An aspartate in a loop of FimV, a pilus assembly protein from Neisseriaceae, stood out in an otherwise largely helical site. The starting design, a 64-residue minibinder, met this loop with its first strand and laid its helix against the target's helices.

Target: MFSAIASLAGQASANTARKLWRQLNFVPPHKRGIDPVGEAEVFLHYGRLDDAVLVLRDALKRDAGNTAAKIALLRAYSLQRNADGYSQLAKQLREELHTYPVWNTVRKNGQAIDPHNPLYQ

Starting design: MIEERTEFEKGGRVRLRFRAVSRDGEVIEREIVKLLDEETWFNFSEIYVKGLFEIIKALEKLDQ

Predicted structure:
């Protein structure tokens, strides 16, 4: 599948897309040189929110402990304004992140889409 | 050939590593580290894409 590279082609000239394809030793997500988190970041940049969520959920099936993927998924849910998905994932991350400054960022962005949720108090 | 890895580090930083190898075997490595805070929460994807484009352009010059 021409995941993130095809997405770039949709926003850039065809020449740029062909160059990206040739220069990347791109392998499908399960066979890779590009991290699924990186693929999702490209999807997020071009507003392909559902594709970003799909890639990140698949990555978490393969590695449930991938905190970078979880945080990228929170950012995707924030952009989708998916309050339920966001809160379920944030609740899962709270124990891991609550001692780090990033937890404050998670709370503030959760409050923005789900202001009544006590998780973000 | 381009490889990339994105990792979350304790302390709230995200580390991007890009590694490219030219046809002649020359290696380009780039690393970007960002604290994931209010300023970077929504613009991190732009940082990623710019970093990816920069290493692609550098690899193209080596392969000319």
């Amino acid at each position: 599948m021409f995941s993130a590279i095809a997405s770039l082609a949709g926003q850039a000239s065809a020449n740029t897309a062909r160059k990206l394809w040739r220069q990347l030793n791109f392998v499908p997500p399960h066979k890779r040189g590009i991290d699924p988190v990186g693929e999702a970041e490209v999807f997020l940049h071009y507003g392909r929110l559902d594709d970003a969520v799909l890639v990140l959920r698949d990555a978490l099936k393969r590695d449930a402990g991938n905190t970078a993927a979880k945080i990228a998924l929170l950012r995707a849910y924030s952009l989708q304004r998916n309050a339920d998905g966001y809160s379920q994932l944030a609740k899962q991350l709270r124990e891991e992140l609550h001692t780090y400054p990033v937890w404050n960022t998670v709370r503030k962005n959760g409050q923005a889409i789900d202001p009544h949720n006590p998780l973000y108090q | 050939m381009i490889e990339e890895r994105t990792e979350f580090e304790k302390g709230g930083r995200v580390r991007l590593r890009f590694r490219a190898v030219s046809r002649d075997g020359e290696v380009i490595e780039r690393e970007i580290v960002k604290l994931l805070d209010e300023e970077t929460w929504f613009n991190f994807s732009e940082i990623y894409v710019k970093g990816l484009f920069e290493i692609i352009k550098a690899l193209e010059k080596l392969d000319q």

Each step applied substitutions to the parent, the best design so far. All structures and outcomes were computational predictions, untested by experiment.

## Step 1: positions 44 and 52

Predicted affinity after changing phenylalanine 44 to asparagine and leucine 52 to valine was much lower. Phe44 had rested against target Glu41 and Arg75, and Leu52 against target Leu24. The variant could not be placed reliably, perhaps because it offered less hydrophobic surface.

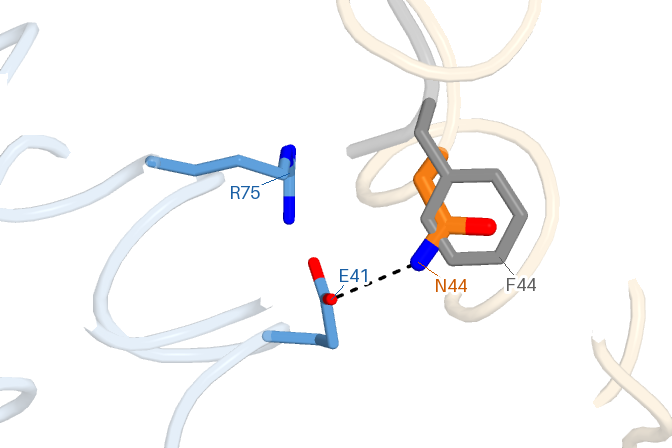
Phenylalanine 44 (gray) to asparagine (orange), with target Glu41 and Arg75 (blue). Each close-up shows one of several predicted models, with close polar atoms joined by dashes; the discussion ignores those that don't recur across predictions.

## Step 2: positions 41 and 42

Tryptophan 41 to phenylalanine with phenylalanine 42 to asparagine amounted to a predicted upgrade in binding. In a shifted pose, the smaller ring kept target Arg75 and Thr105 and traded Leu74, Val106 and Asn109 for Ile71 and Val102. Asn42 hydrogen-bonded to target Asn109, replacing aromatic packing there and on Ser78 and Leu79. Neither substitution was isolated, and both entered the new parent.

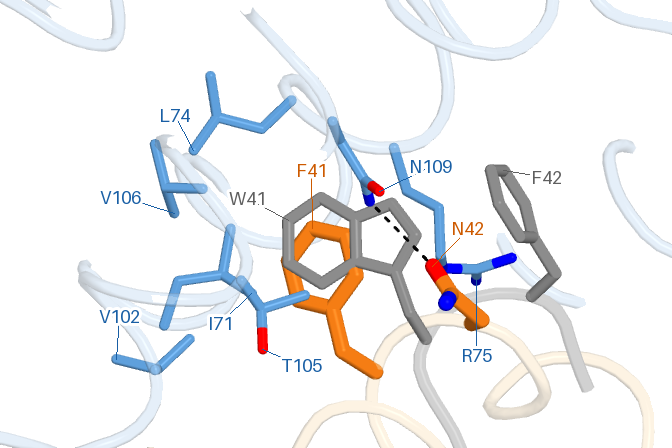
Tryptophan 41 to phenylalanine and phenylalanine 42 to asparagine, with target Ile71, Arg75 and Asn109.

## Step 3: positions 44 and 53

Phenylalanine 44 to leucine with phenylalanine 53 to aspartate left the modelled hold much looser than the parent's. No dependable pose emerged. Phe44 had touched target Glu41, while Phe53 had no consistent partner, so the contacts explained little.

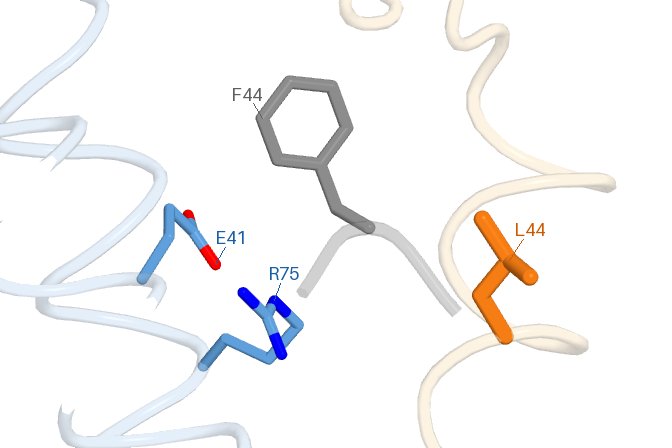
Phenylalanine 44 to leucine, overlaid on the parent's pose, with target Glu41 and Arg75.

## Step 4: positions 41 and 49

With phenylalanine 41 changed to aspartate and valine 49 to arginine, binding was expected to be far weaker. Phe41 had nestled among target Ile71, Arg75, Val102 and Thr105, and Val49 against target Val42 and His45. Charge probably suited these largely nonpolar contacts poorly, though the new pose was too uncertain to tell.

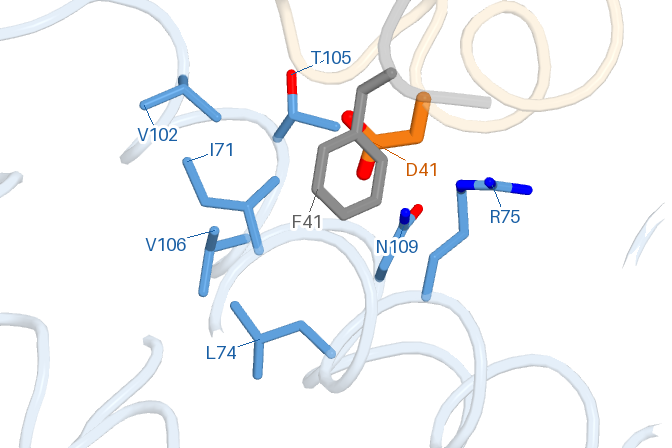
Phenylalanine 41 to aspartate, overlaid on the parent's pose, with target Ile71, Arg75 and Val102.

## Step 5: positions 4 and 11

In short, glutamate 4 to arginine with glycine 11 to valine was predicted to be far worse. Arg4, like the glutamate, only grazed target Asp35. Val11 settled against target Tyr100, but the pose moved, parting binder Phe8 from that tyrosine and binder Leu35 from target Pro101. Either substitution could have been responsible.

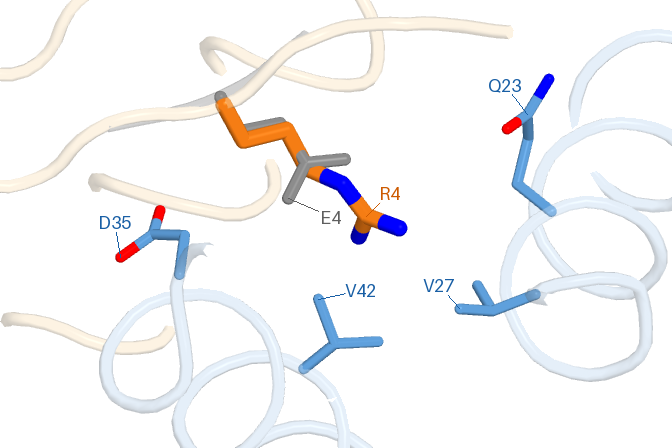
Glutamate 4 to arginine, with target Gln23, Asp35 and Val42.

## Step 6: positions 42 and 49

On changing asparagine 42 to tryptophan and valine 49 to serine, predicted recognition deteriorated. Trp42 replaced the hydrogen bond with packing on target Arg75 and Asn109, while Ser49 lost target Val42 and only skimmed His45. Binder Phe41 also slipped off target Val102. Lost nonpolar packing may have outweighed the gains.

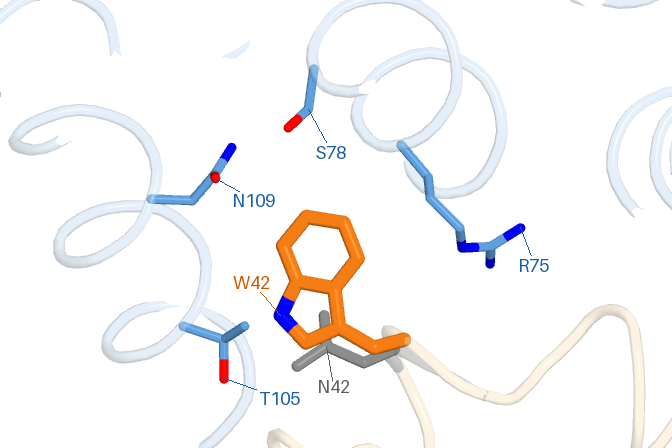
Asparagine 42 to tryptophan, with target Arg75 and Asn109.

## Step 7: positions 23 and 42

Computed affinity after arginine 23 to lysine and asparagine 42 to glutamate was essentially unchanged. Neither residue at loop position 23 engaged the target steadily, and Glu42, also a hydrogen-bond acceptor, preserved the link to target Asn109. The parent was retained.

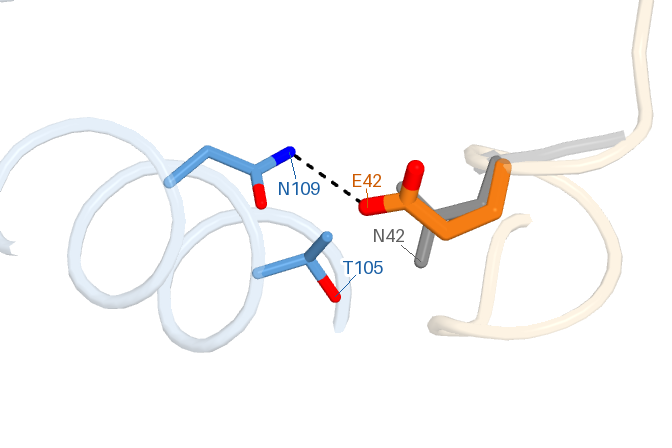
Asparagine 42 to glutamate, with target Thr105 and Asn109.

## Step 8: position 41

Phenylalanine 41 to tyrosine counted as neutral for predicted binding and was not adopted. The ring kept the same target partners, suggesting that the hydroxyl was accommodated without benefit, although binder Glu38 lost its packing on target Lys108.

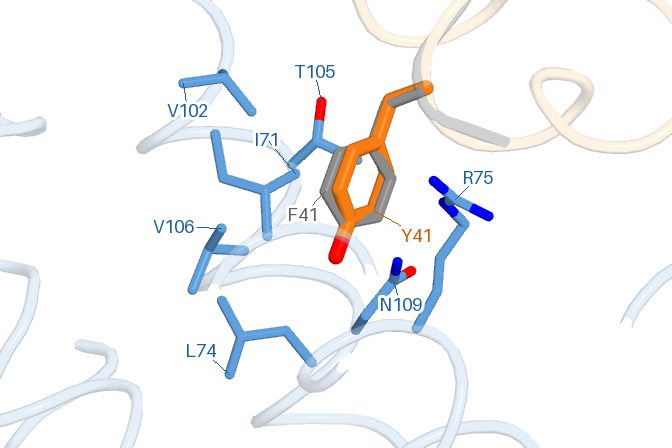
Phenylalanine 41 to tyrosine, with target Ile71, Arg75, Val102 and Thr105.

## Step 9: position 8

Phenylalanine 8 to leucine left the predicted grip much looser. The ring had spanned target Thr67, Ala68, Ile71, Leu97 and Tyr100, of which leucine reached only Ile71 and Tyr100. Binder Leu35 also left target Pro101. Hydrophobicity alone seemed insufficient without the ring's size and flat shape.

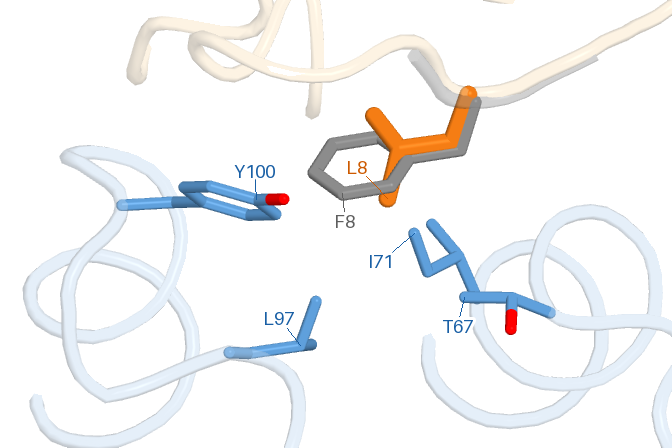
Phenylalanine 8 to leucine, with target Thr67, Ile71, Leu97 and Tyr100.

## Step 10: position 4

The glutamate 4 to serine variant was expected to bind more strongly and became the parent. Glutamate had only brushed target Asp35 and Gly38. Ser4 paired its backbone with target Gly33 and Asp35 and made further hydrogen bonds to Asp35, while binder Glu3 regained target Gly33. A shorter side chain probably fitted more easily beside the loop.

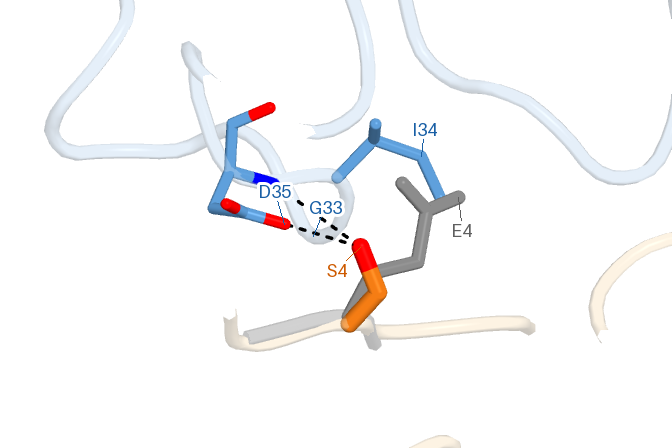
Glutamate 4 to serine, with target Gly33, Ile34 and Asp35.

## Step 11: positions 1 and 48

The computed verdict on methionine 1 to valine with tyrosine 48 to lysine was much worse. Position 1 lost only a marginal contact with target Gln23. Tyr48 had covered target Gly38, Glu41 and Val42; lysine gave up Val42 and formed a salt bridge with target Asp35. Binder Ser4 lost its backbone pairing too, and the salt bridge apparently did not compensate.

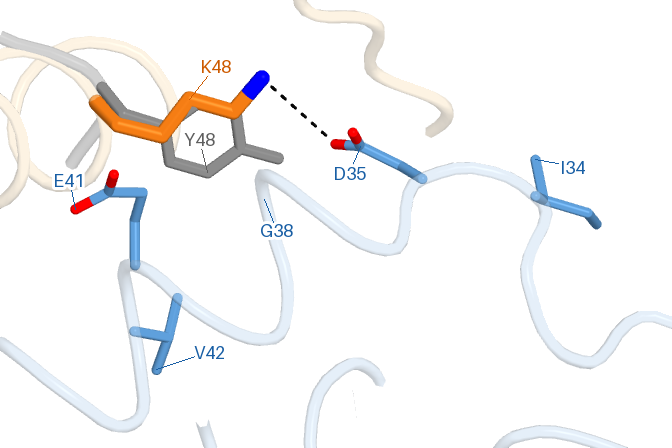
Tyrosine 48 to lysine, with target Asp35, Gly38, Glu41 and Val42.

## Step 12: positions 2 and 46

With isoleucine 2 changed to valine and glutamate 46 to asparagine, modelled recognition continued largely unaltered. Val2 lost the packing on target Gln23, whereas Asn46 turned a glancing contact with target His45 into a hydrogen bond. These effects may have been small or offsetting, and the parent stayed.

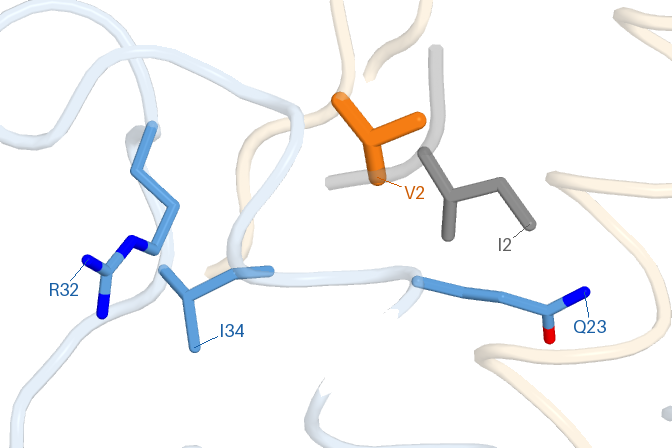
Isoleucine 2 to valine, with target Gln23, Arg32 and Ile34.

## Step 13: position 48

Predicted affinity following tyrosine 48 to arginine was lower. Like lysine, arginine formed a salt bridge with target Asp35 and lost Val42, and binder Thr6 lost its backbone hydrogen bond to that aspartate. This lone substitution suggested that aromatic packing was worth more here than charge pairing.

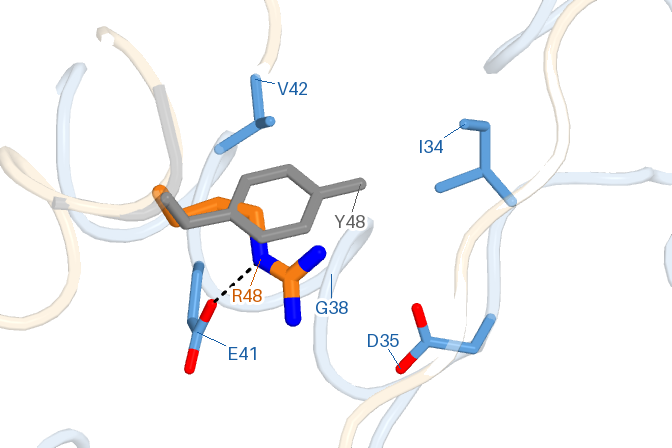
Tyrosine 48 to arginine, with target Asp35, Gly38, Glu41 and Val42.

## Step 14: positions 42 and 44

Asparagine 42 to leucine with phenylalanine 44 to glutamine was a neutral change for modelled binding and was not kept. Leu42 scarcely reached target Asn109, and Gln44 leaned on target Arg75 instead of Glu41. Some hydrogen bonds from the binder's strand to target Asp35 also lapsed. Neither the Asn42 hydrogen bond nor the Phe44 ring appeared essential.

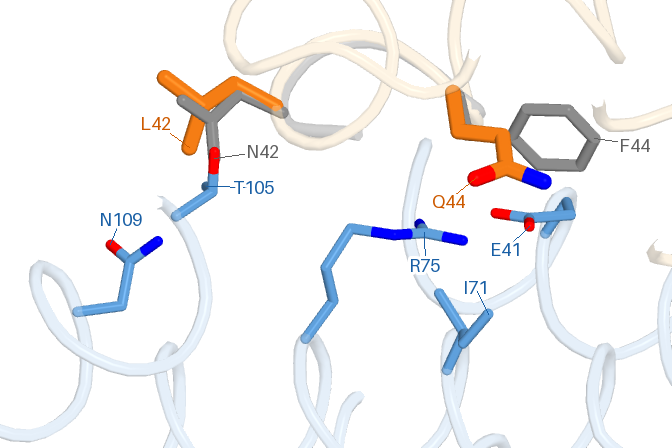
Asparagine 42 to leucine and phenylalanine 44 to glutamine, with target Glu41, Arg75 and Asn109.

## Step 15: position 4

Serine 4 to aspartate left the computed hold about as it was, and serine stayed. Asp4 gave up serine's hydrogen bonds and brought a like charge near target Asp35. The contacts did not explain this tolerance, though it fitted a preference for short side chains.

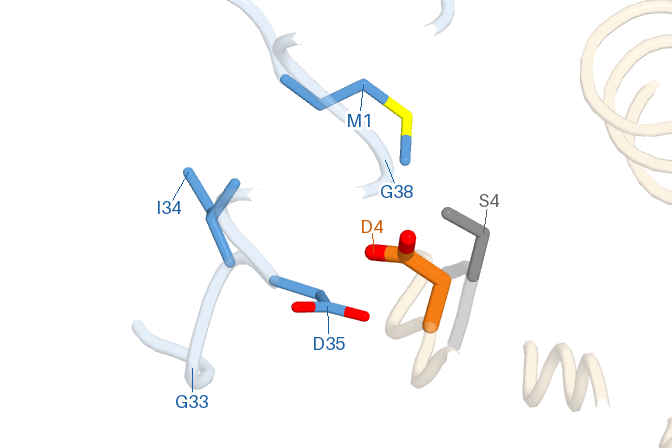
Serine 4 to aspartate, with target Gly33, Ile34 and Asp35.

## Step 16: positions 3 and 53

For glutamate 3 to arginine with phenylalanine 53 to alanine, expected binding was on par with the parent, which was retained. Arg3 kept target Gly33 despite the charge reversal. Ala53 lost the ring's contacts with target Leu8 and Thr16, suggesting that these were peripheral.

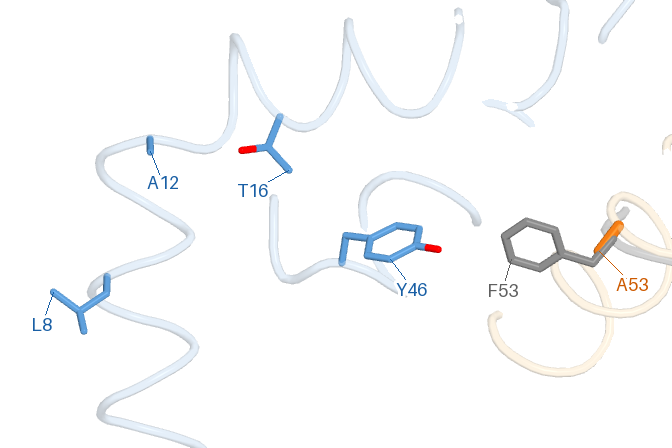
Phenylalanine 53 to alanine, with target Leu8, Ala12 and Thr16.

## Step 17: positions 4 and 35

In a word, the prediction for serine 4 to alanine with leucine 35 to glutamate was neutral. Ala4 kept the backbone pairing with target Gly33 and Asp35 and touched Ile34, while Glu35 lost target Pro101. The serine hydroxyl thus seemed dispensable, but the parent stood.

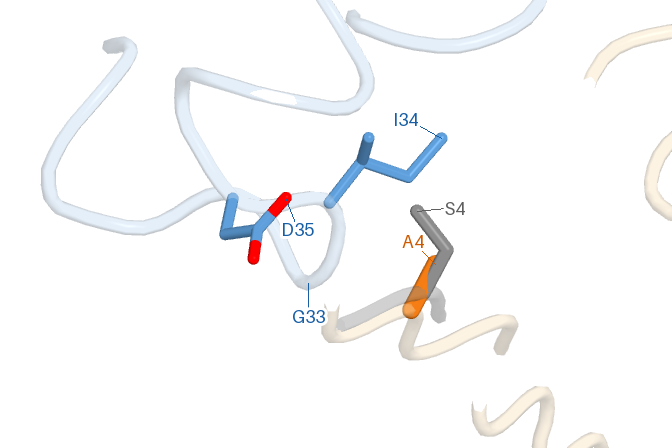
Serine 4 to alanine, with target Gly33, Ile34 and Asp35.

## Resulting design

The best design came from step 10 and was predicted to bind far better than the start. It carried glutamate 4 to serine, tryptophan 41 to phenylalanine and phenylalanine 42 to asparagine.

Final design: MIESRTEFEKGGRVRLRFRAVSRDGEVIEREIVKLLDEETFNNFSEIYVKGLFEIIKALEKLDQ

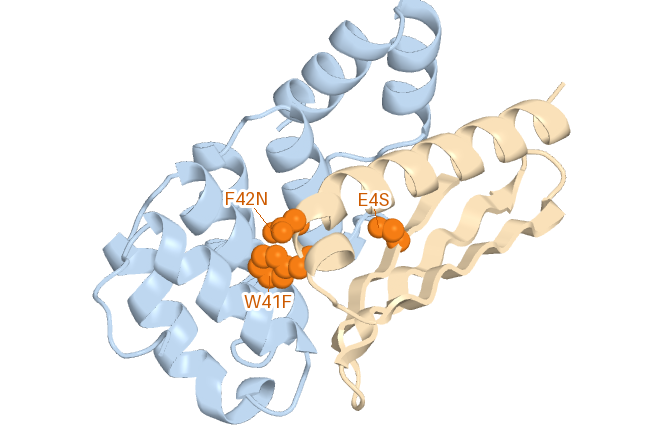
The final complex, with the target pale blue, the binder pale orange and the substituted side chains as orange spheres.

The predictions favored an interface carried by aromatic binder residues: Phe8 among target Thr67, Ala68, Ile71, Leu97 and Tyr100; Tyr48 across target Gly38, Glu41 and Val42; and phenylalanine or tyrosine at position 41 against target Ile71, Arg75, Val102 and Thr105. They also favored a short residue at position 4, beside the target's Asp35 loop. Binder positions 42, 44 and 53 tolerated some quite different side chains, though others appeared in losing pairs.

The clearest changes to avoid were shrinking Phe8 to leucine and exchanging Tyr48 for a positive residue, even with a salt bridge gained. Evidence from paired substitutions alone also argued against a charge at position 41 and against making Val49 polar or charged.